The target is an acetyltransferase from Halogeometricum borinquense.

Target sequence: MSVRRARPGEYETLSRLQSFLAEPAPDLLAAADVVGTVFVSTAHRNRPVGYLLAVASDDGCHVAELVVHPEYRRTGRARDLLEALFDERPAESAVTVTVAAGNDAARSLYESVGFEESDCRPGYFDNDDAVVYRRTVE

Starting nanobody, numbered sequentially along the chain: EVQLVESGGGLVQAGGSLGLSCSASGLIFLLTMMGWYRQAPGKQREFVARIHSYGSTKYADTVKGRFTISRDNAKNTVYLQMNSLKPEDTAVYYCSSETFFLREYWGQGTLVTVSS

A model of the two together, with the target as the first chain:
């Protein structure tokens, strides 16, 4: 299994991965042990090469950040991170994620793992609408 | 529990300035779009300004160039600096928070009175 919970002391590595996000939230990652759950995708010698940060929501949880190092993309790691989150969630709980309307690659990924579009917030991002995706865990 | 608390309202002469702040409790602030709305007596509540968790801003046309919204994530606080105030800016100002995964929250409001 190349996916596990993040370990204490990995913050610096996760912070470097965060820099690949268009809209990083450094304060959120720094508080991740208190505010949420972090899964990592690991490569050679157990090195994190991607992560998923989820926080509590009214109906379950929200994926606040999902990133895979560019050199490790298109290897199924983002899917594996999402599946690890789903496996830990209670049946009937919801998982949500927000994406820019023009981010076709991310939207395709979310749809492929069972998310469905549930809401749209025009102008939420500076240059784009936000699309909210939702999945109910079986 | 999420709690929003506004402060800084008061009486000010037309042409003057006033700064409002809103302290947020709970873990909502880091992912939250924060906003200011206002309601004058006998009128519907109207949008004033909003600021996204990553800092982008939007303003109502009636306040552009006069009001500035900002946030301090370390203090879980959003601010509204109001300059060149007019009597028609008199209202109760409400702080709000919005996400896609938590319900919308509102403060109790703080009164701003602009005398002519």
């Amino acid at each position: 299994m190349s996916v596990r919970r993040a370990r204490p002391g990995e913050y610096e590595t996760l912070s470097r991965l965060q820099s690949f996000l268009a809209e990083p939230a450094p304060d959120l990652l720094a508080a991740a042990d208190v505010v949420g759950t972090v899964f990592v995708s690991t490569a050679h010698r157990n090195r994190p090469v991607g992560y998923l940060l989820a926080v509590a929501s009214d109906d379950g949880c929200h994926v606040a950040e999902l990133v895979v190092h560019p050199e490790y993309r298109r290897t199924g790691r983002a899917r594996d991170l999402l599946e690890a989150l789903f496996d830990e969630r209670p049946a009937e709980s919801a998982v949500t994620v927000t994406v820019a309307a023009g981010n076709d690659a991310a939207r395709s990924l979310y749809e492929s793992v069972g998310f469905e579009e549930s809401d749209c917030r025009p102008g939420y991002f500076d240059n784009d609408d936000a699309v909210v995706y939702r999945r109910t865990v079986e | 529990e999420v709690q929003l608390v506004e402060s800084g309202g008061g009486l000010v002469q037309a042409g003057g300035s006033l700064g409002l702040s809103c302290s947020a409790s709970g873990l909502i602030f880091l992912l939250t779009m924060m906003g200011w709305y206002r309601q004058a007596p006998g009128k519907q509540r109207e949008f004033v300004a909003r600021i996204h968790s990553y800092g982008s801003t939007k303003y109502a046309d009636t306040v552009k160039g006069r009001f500035t919204i900002s946030r301090d994530n370390a203090k879980n606080t959003v601010y509204l600096q109001m300059n060149s105030l007019k009597p028609e800016d008199t209202a109760v100002y409400y702080c709000s928070s919005e996400t896609f995964f938590l319900r919308e929250y509102w403060g109790q409001g703080t009164l701003v009175t602009v005398s002519s």

All structures and binding changes here come from a computer model's assessment of predicted interfaces, not from measurement.

## Step 1

The binder takes L to R at position 27, R to N at 50, S to K at 56 and F to L at 100. Together they are predicted to be harmful, and the variant cannot be placed reliably on the target. In the starting design, L27 has no stable contact, but R50 hydrogen-bonds to the target's G123 backbone, S56 bonds to its D126, and F100 lies against its T98, R121, Y124, A130 and V132. Any of these may be missed. The starting design remains the working design.

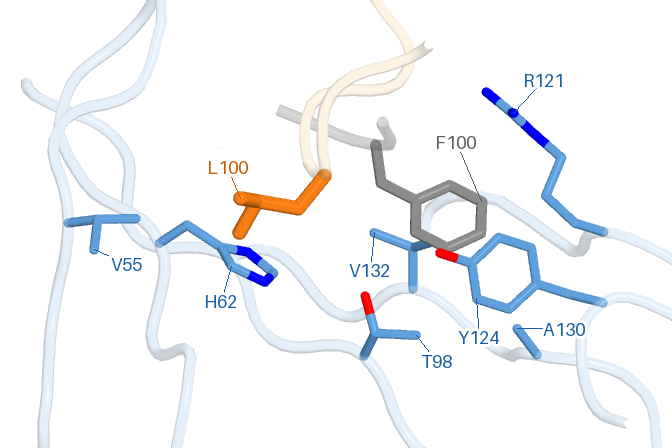
F to L at position 100, overlaid on the earlier pose near target R121, Y124 and V132, with the old side chain gray, the new one orange and target residues blue. Here and below, any dashes link polar atoms that lie close in one sampled model; the text counts only contacts that most of the models share.

## Step 2

Y to W at position 54 in CDR2 comes with L to F at 102 in CDR3. The pair is predicted to be very helpful. Y54 rested on target E23 and F125; W54 packs against E23 and A25 and hydrogen-bonds to E23. Position 102 leaves target S57 and D58 for R121 and V132 as the pose shifts, and binder F100 moves to target V55 and H62. The larger side chains plausibly cover more nonpolar surface, though their shares cannot be separated. Both are kept.

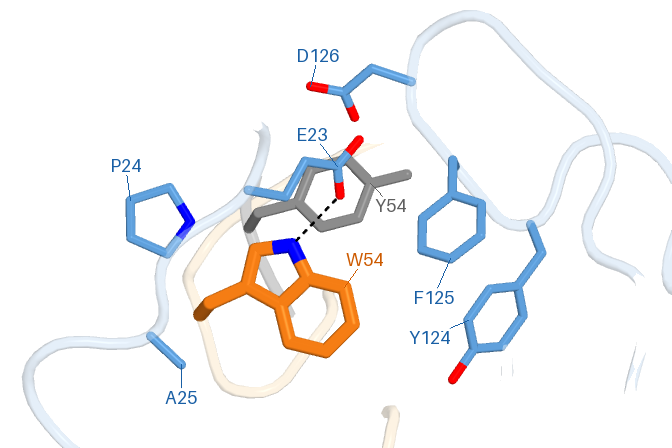
Y to W at position 54, beside target E23, A25 and F125.

## Step 3

The mutations are T to N at position 57, F to Y at 100, F to G at 101 and F to E at 102. This set is predicted to be very harmful and yields no dependable pose. Binder T57 only grazed target D126, but the CDR3 phenylalanines covered the target's strands around V55, H62 and V132. Changing them all probably removes too much hydrophobic contact. None is kept.

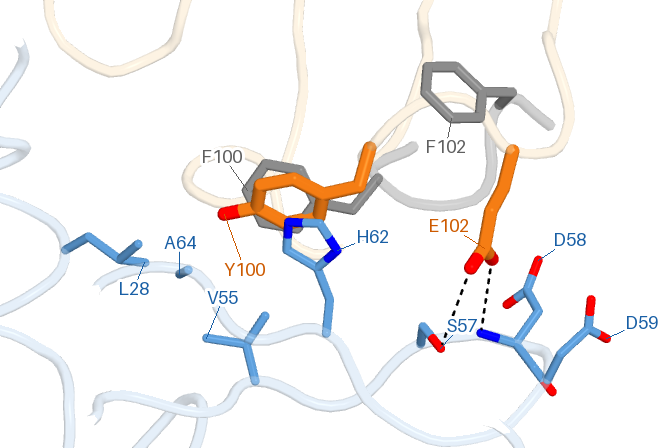
F to Y at position 100 and F to E at 102, with target V55, D58 and H62.

## Step 4

F to H at position 101 and F to N at 102 are predicted to be very harmful. No trustworthy complex emerges. In the working design, F101 lies along target S57 and D59 through H62, while F102 meets V132 and R121. A small amide may be a poor substitute against that valine and the arginine's hydrocarbon stem. The pair is dropped.

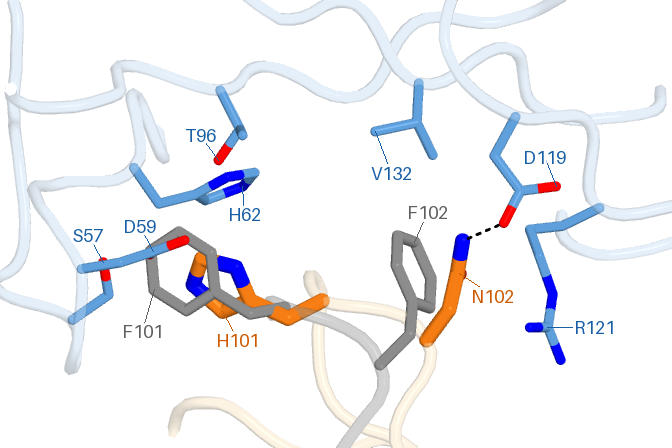
F to H at position 101 and F to N at 102, near target H62, R121 and V132.

## Step 5

Next come F to Q at position 100 and F to R at 101, also predicted to be very harmful. The binder's placement becomes uncertain. Flexible polar side chains replace both rings flanking target H62, and glutamine probably covers target V55 less well than F100 did. The working design stands.

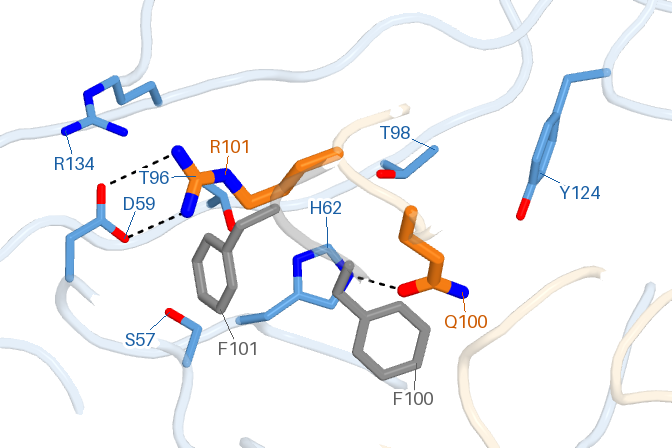
F to Q at position 100 and F to R at 101, around target S57, D59 and H62.

## Step 6

Combining R to Y at position 50 with F to W at 100 is predicted to be very harmful. The model finds no convincing pose. Binder R50 was hydrogen-bonding to the backbone of target G123 and Y124, an arrangement tyrosine is unlikely to copy, and tryptophan may crowd the site at target V55 and H62. Neither goes forward.

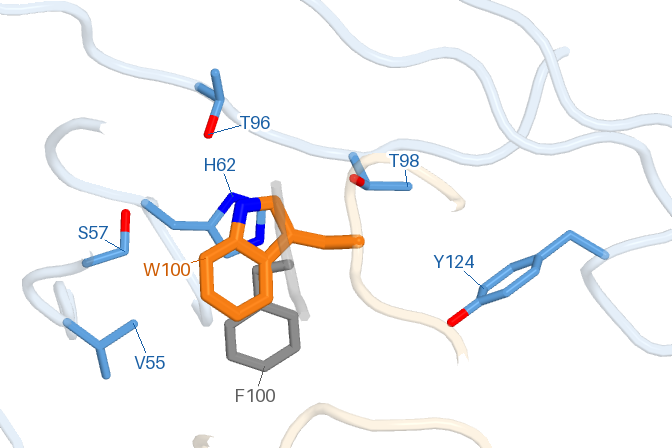
F to W at position 100, near target V55 and H62.

## Step 7

L to F at position 31 in CDR1, with F to K at 101, is predicted to be very harmful. Again the pose is unresolved. Binder L31 touched target V55, where a ring may be too bulky; alternatively, lysine may sit badly near target H62. Both are discarded.

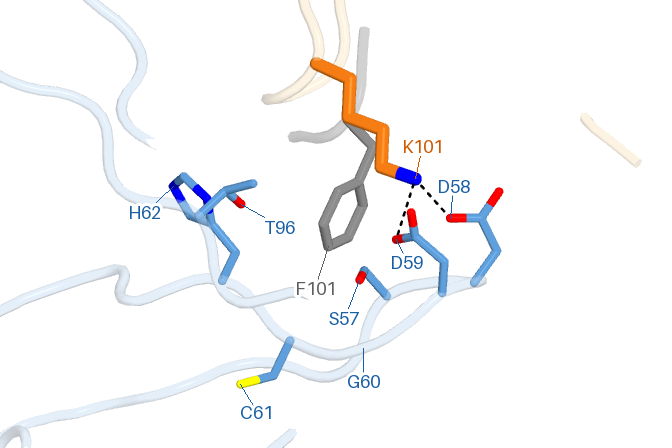
F to K at position 101, by target S57 through H62.

## Step 8

This step makes S to Y at position 53 and F to S at 101, and is predicted to be helpful. Where S53 had no lasting contact, Y53 packs against target P24 and A25. S101 gives up the phenylalanine's contacts, so a ring there is evidently dispensable in this setting. The pose shifts, bringing binder I28 onto target V55 and binder L30 and L31 onto target L28, while W54 loses its bond to target E23. The new nonpolar packing seems to outweigh the losses, and this becomes the working design.

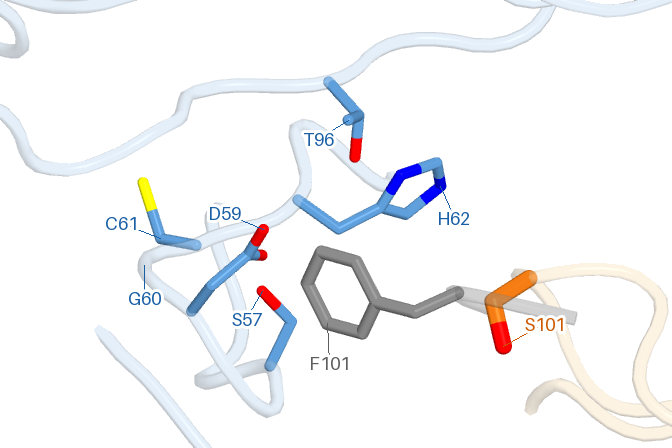
F to S at position 101, near target S57, D59 and H62.

## Step 9

W to R at position 54 and F to M at 102 are predicted to be very harmful. R54 keeps target E23 and P24 and bonds to the E23 backbone, but no longer covers Y124 and F125. M102 retains target R121 and V132 while also losing Y124. Binder R50 trades a salt bridge with target D126 for a bond to the G123 backbone. The added hydrogen bonds apparently cannot replace aromatic packing, and both mutations are dropped.

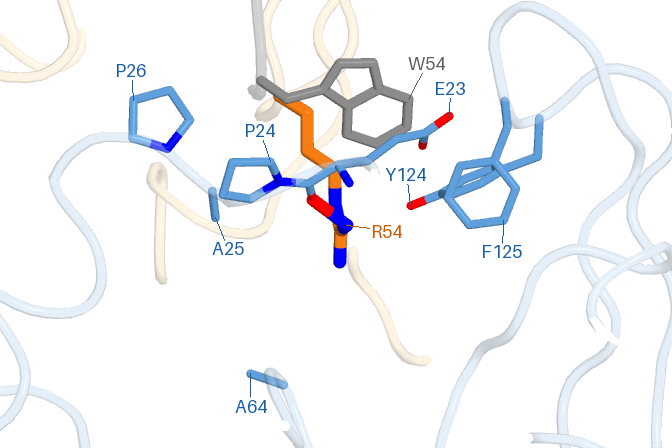
W to R at position 54, with target E23, P24, Y124 and F125.

## Step 10

Two glutamates enter, H to E at position 52 and F to E at 102, and are predicted to be very harmful. No reliable pose results. Both original residues lay against target Y124, with H52 also bonding to its backbone. Burying charge there is probably costly, even with target R121 nearby. The working design is unchanged.

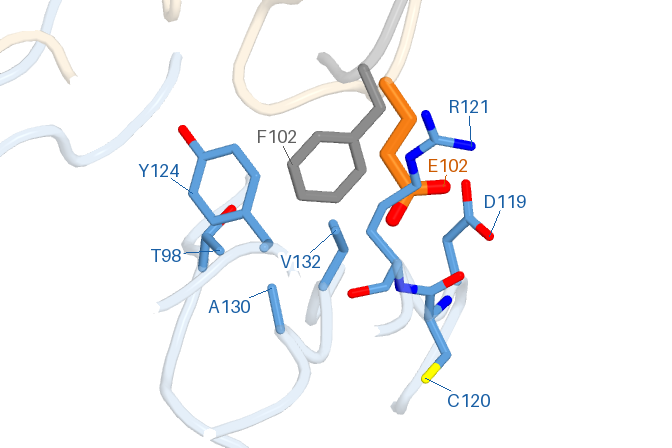
F to E at position 102, overlaid on the earlier pose beside target R121, Y124 and V132.

## Step 11

L to G at position 30, with F to Y at 100, is predicted to be harmful. Glycine forfeits the leucine's packing on target D27 and L28 and only brushes A25. Y100 keeps target H62 and bonds through its own backbone to target T98, but leaves V55 and S57. Binder L31 also loses V55, so reduced nonpolar contact is a likely cause. Neither is retained.

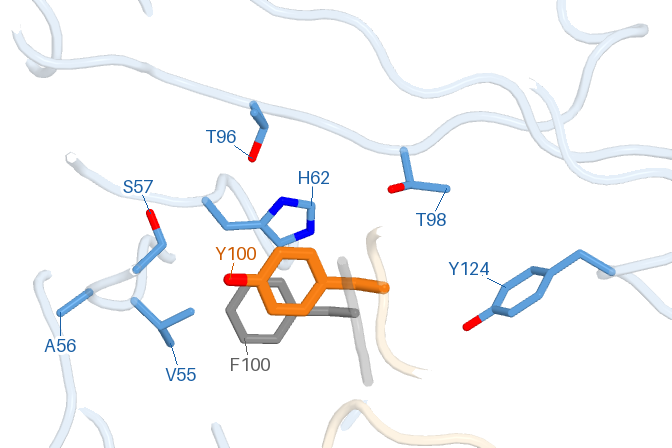
F to Y at position 100, among target V55, H62 and T98.

## Step 12

The binder takes I to T at position 28, L to A at 31, H to M at 52 and T to N at 99. The combination is predicted to be helpful. The pose shifts, and position 28 moves from target V55 to V35. A31 only skims target L28 and V55, which leucine packed against, while binder Y53 now reaches L28. M52 stays on target Y124 without histidine's backbone bond, but binder R50 now bonds to the G123 and Y124 backbone. N99 bonds to target D58, where threonine made no stable contact. Smaller CDR1 residues may let the binder settle better, though no mutation is isolated. All four carry forward.

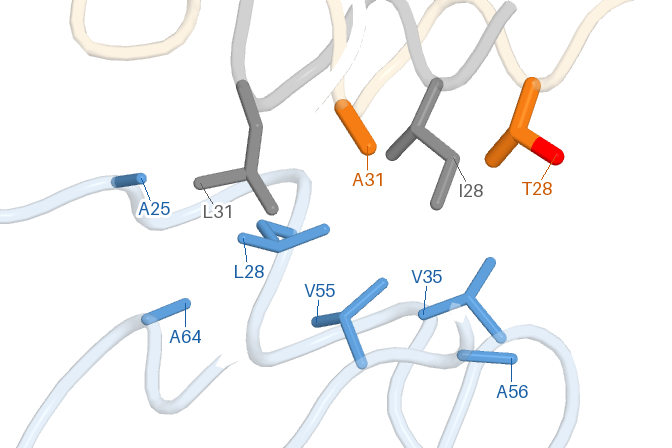
L to A at position 31 and I to T at 28, near target L28, V35 and V55.

## Step 13

L to F at position 30 and E to Q at 98 are predicted to be harmful. F30 exchanges target D27 for L28, A31 and V35, a seemingly suitable nonpolar patch. Neutral Q98, however, cannot keep the salt bridge from binder E98 to target R121, which may be the greater cost. The pair is set aside.

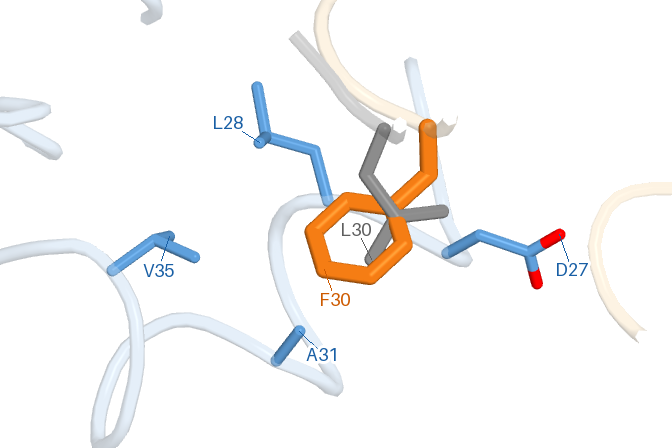
L to F at position 30, beside target D27, L28, A31 and V35.

## Step 14

The prediction for S to F at position 56 with F to Y at 102 is harmful. F56 packs against target F125 and D126 but lacks serine's hydrogen bond to D126. Y102 keeps target R121 and V132 and adds a bond to T98. Binder R50 and K58 lose their bonds to the backbone of target Y124 and F125, respectively, suggesting that bulk at 56 disturbs this polar network. Neither is adopted.

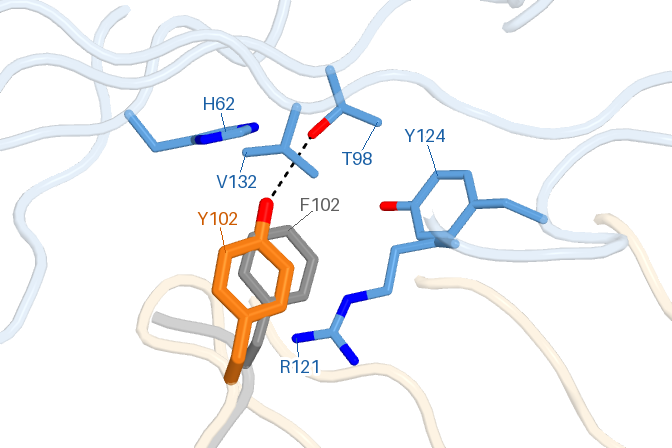
F to Y at position 102, with target T98, R121 and V132.

## Step 15

Y to F at position 53, F to Q at 100, S to N at 101 and F to Y at 102 are together predicted to be very harmful. The variant has no credible pose. Previously, Y53 met target A25 and L28, S101 bonded to the target's D58 backbone, and F100 covered target V55, H62 and A64. Glutamine on that largely nonpolar patch is one suspect among four. The working design stays.

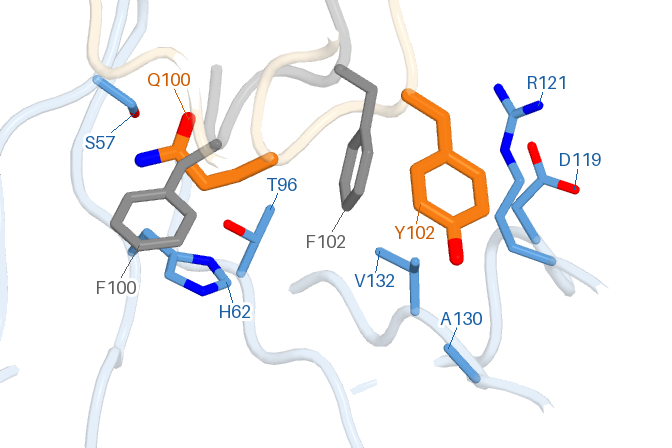
F to Y at position 102 and F to Q at 100, near target H62, R121 and V132.

## Step 16

W to F at position 54, alongside R to E at 103, is predicted to be harmful. F54 touches the same target residues as tryptophan: E23, A25, Y124 and F125. Whereas R103 grazed target D58, E103 puts a negative charge beside it, and binder N99 loses its bond to D58. Repulsion is a plausible cause, although the smaller ring may contribute. Both are rejected.

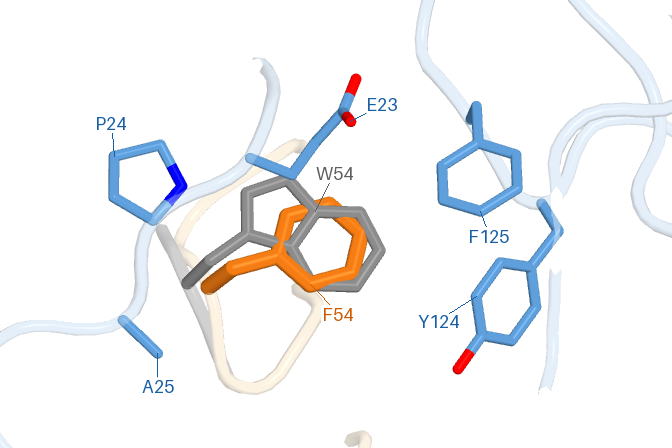
W to F at position 54, with target E23, A25, Y124 and F125.

## Step 17

N to D at position 99 and E to T at 104 are predicted to be harmless, with essentially no change. D99 loses the hydrogen bond to target D58, suggesting that this bond matters little. Position 104 has no stable contact before or after. With nothing gained, the working design is retained.

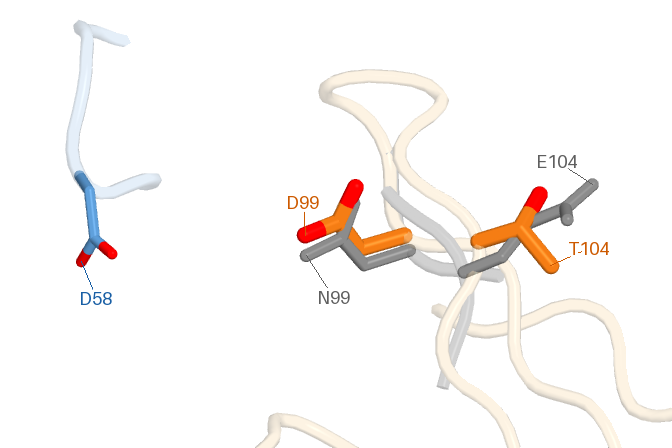
N to D at position 99 and E to T at 104, shown with target D58.

## Step 18

Y to L at position 53 and E to D at 98 are predicted to be very harmful. L53 scarcely reaches target A25 and L28, which tyrosine packed against. D98 preserves the salt bridge to target R121, but binder S56 and K58 lose their hold on target D126 and F125. Either shorter side chain might pull CDR2 out of position. Neither is kept.

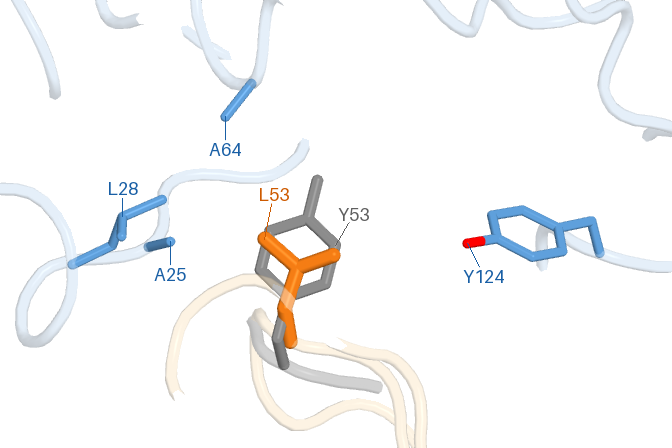
Y to L at position 53, near target A25 and L28.

## What the predictions favor

The best design is the one from step 12, which includes the mutations of steps 2 and 8. It has a confidently modelled interface and is predicted to bind far better than the start.

Final sequence: EVQLVESGGGLVQAGGSLGLSCSASGLTFLATMMGWYRQAPGKQREFVARIMYWGSTKYADTVKGRFTISRDNAKNTVYLQMNSLKPEDTAVYYCSSENFSFREYWGQGTLVTVSS

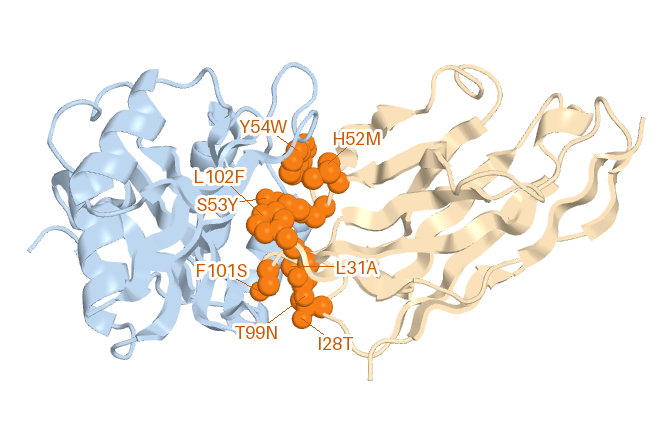
The final complex, target pale blue and binder pale orange, with side chains that differ from the start as orange spheres.

Since mutations always came in groups, preferences at single positions are inferences. The predictions favor aromatic side chains at four binder positions: Y53 on target A25 and L28; W54 on E23, A25, Y124 and F125; F100 on V55, H62 and A64; and F102 on R121 and V132.

Around these, they favor binder R50 and K58 bonding to the backbone of the target's G123 to F125 loop, a small hydrogen-bonding residue at 56 facing target D126, and glutamate at 98 facing target R121. Leucine suits position 30 and methionine is accepted at 52, while 28, 31 and 101 can be small.

They argue against polar or charged replacements for the four aromatic residues, extra bulk at 56 or 100, and an acid at 103 beside target D58. Added hydrogen bonds did not rescue variants that gave up nonpolar packing.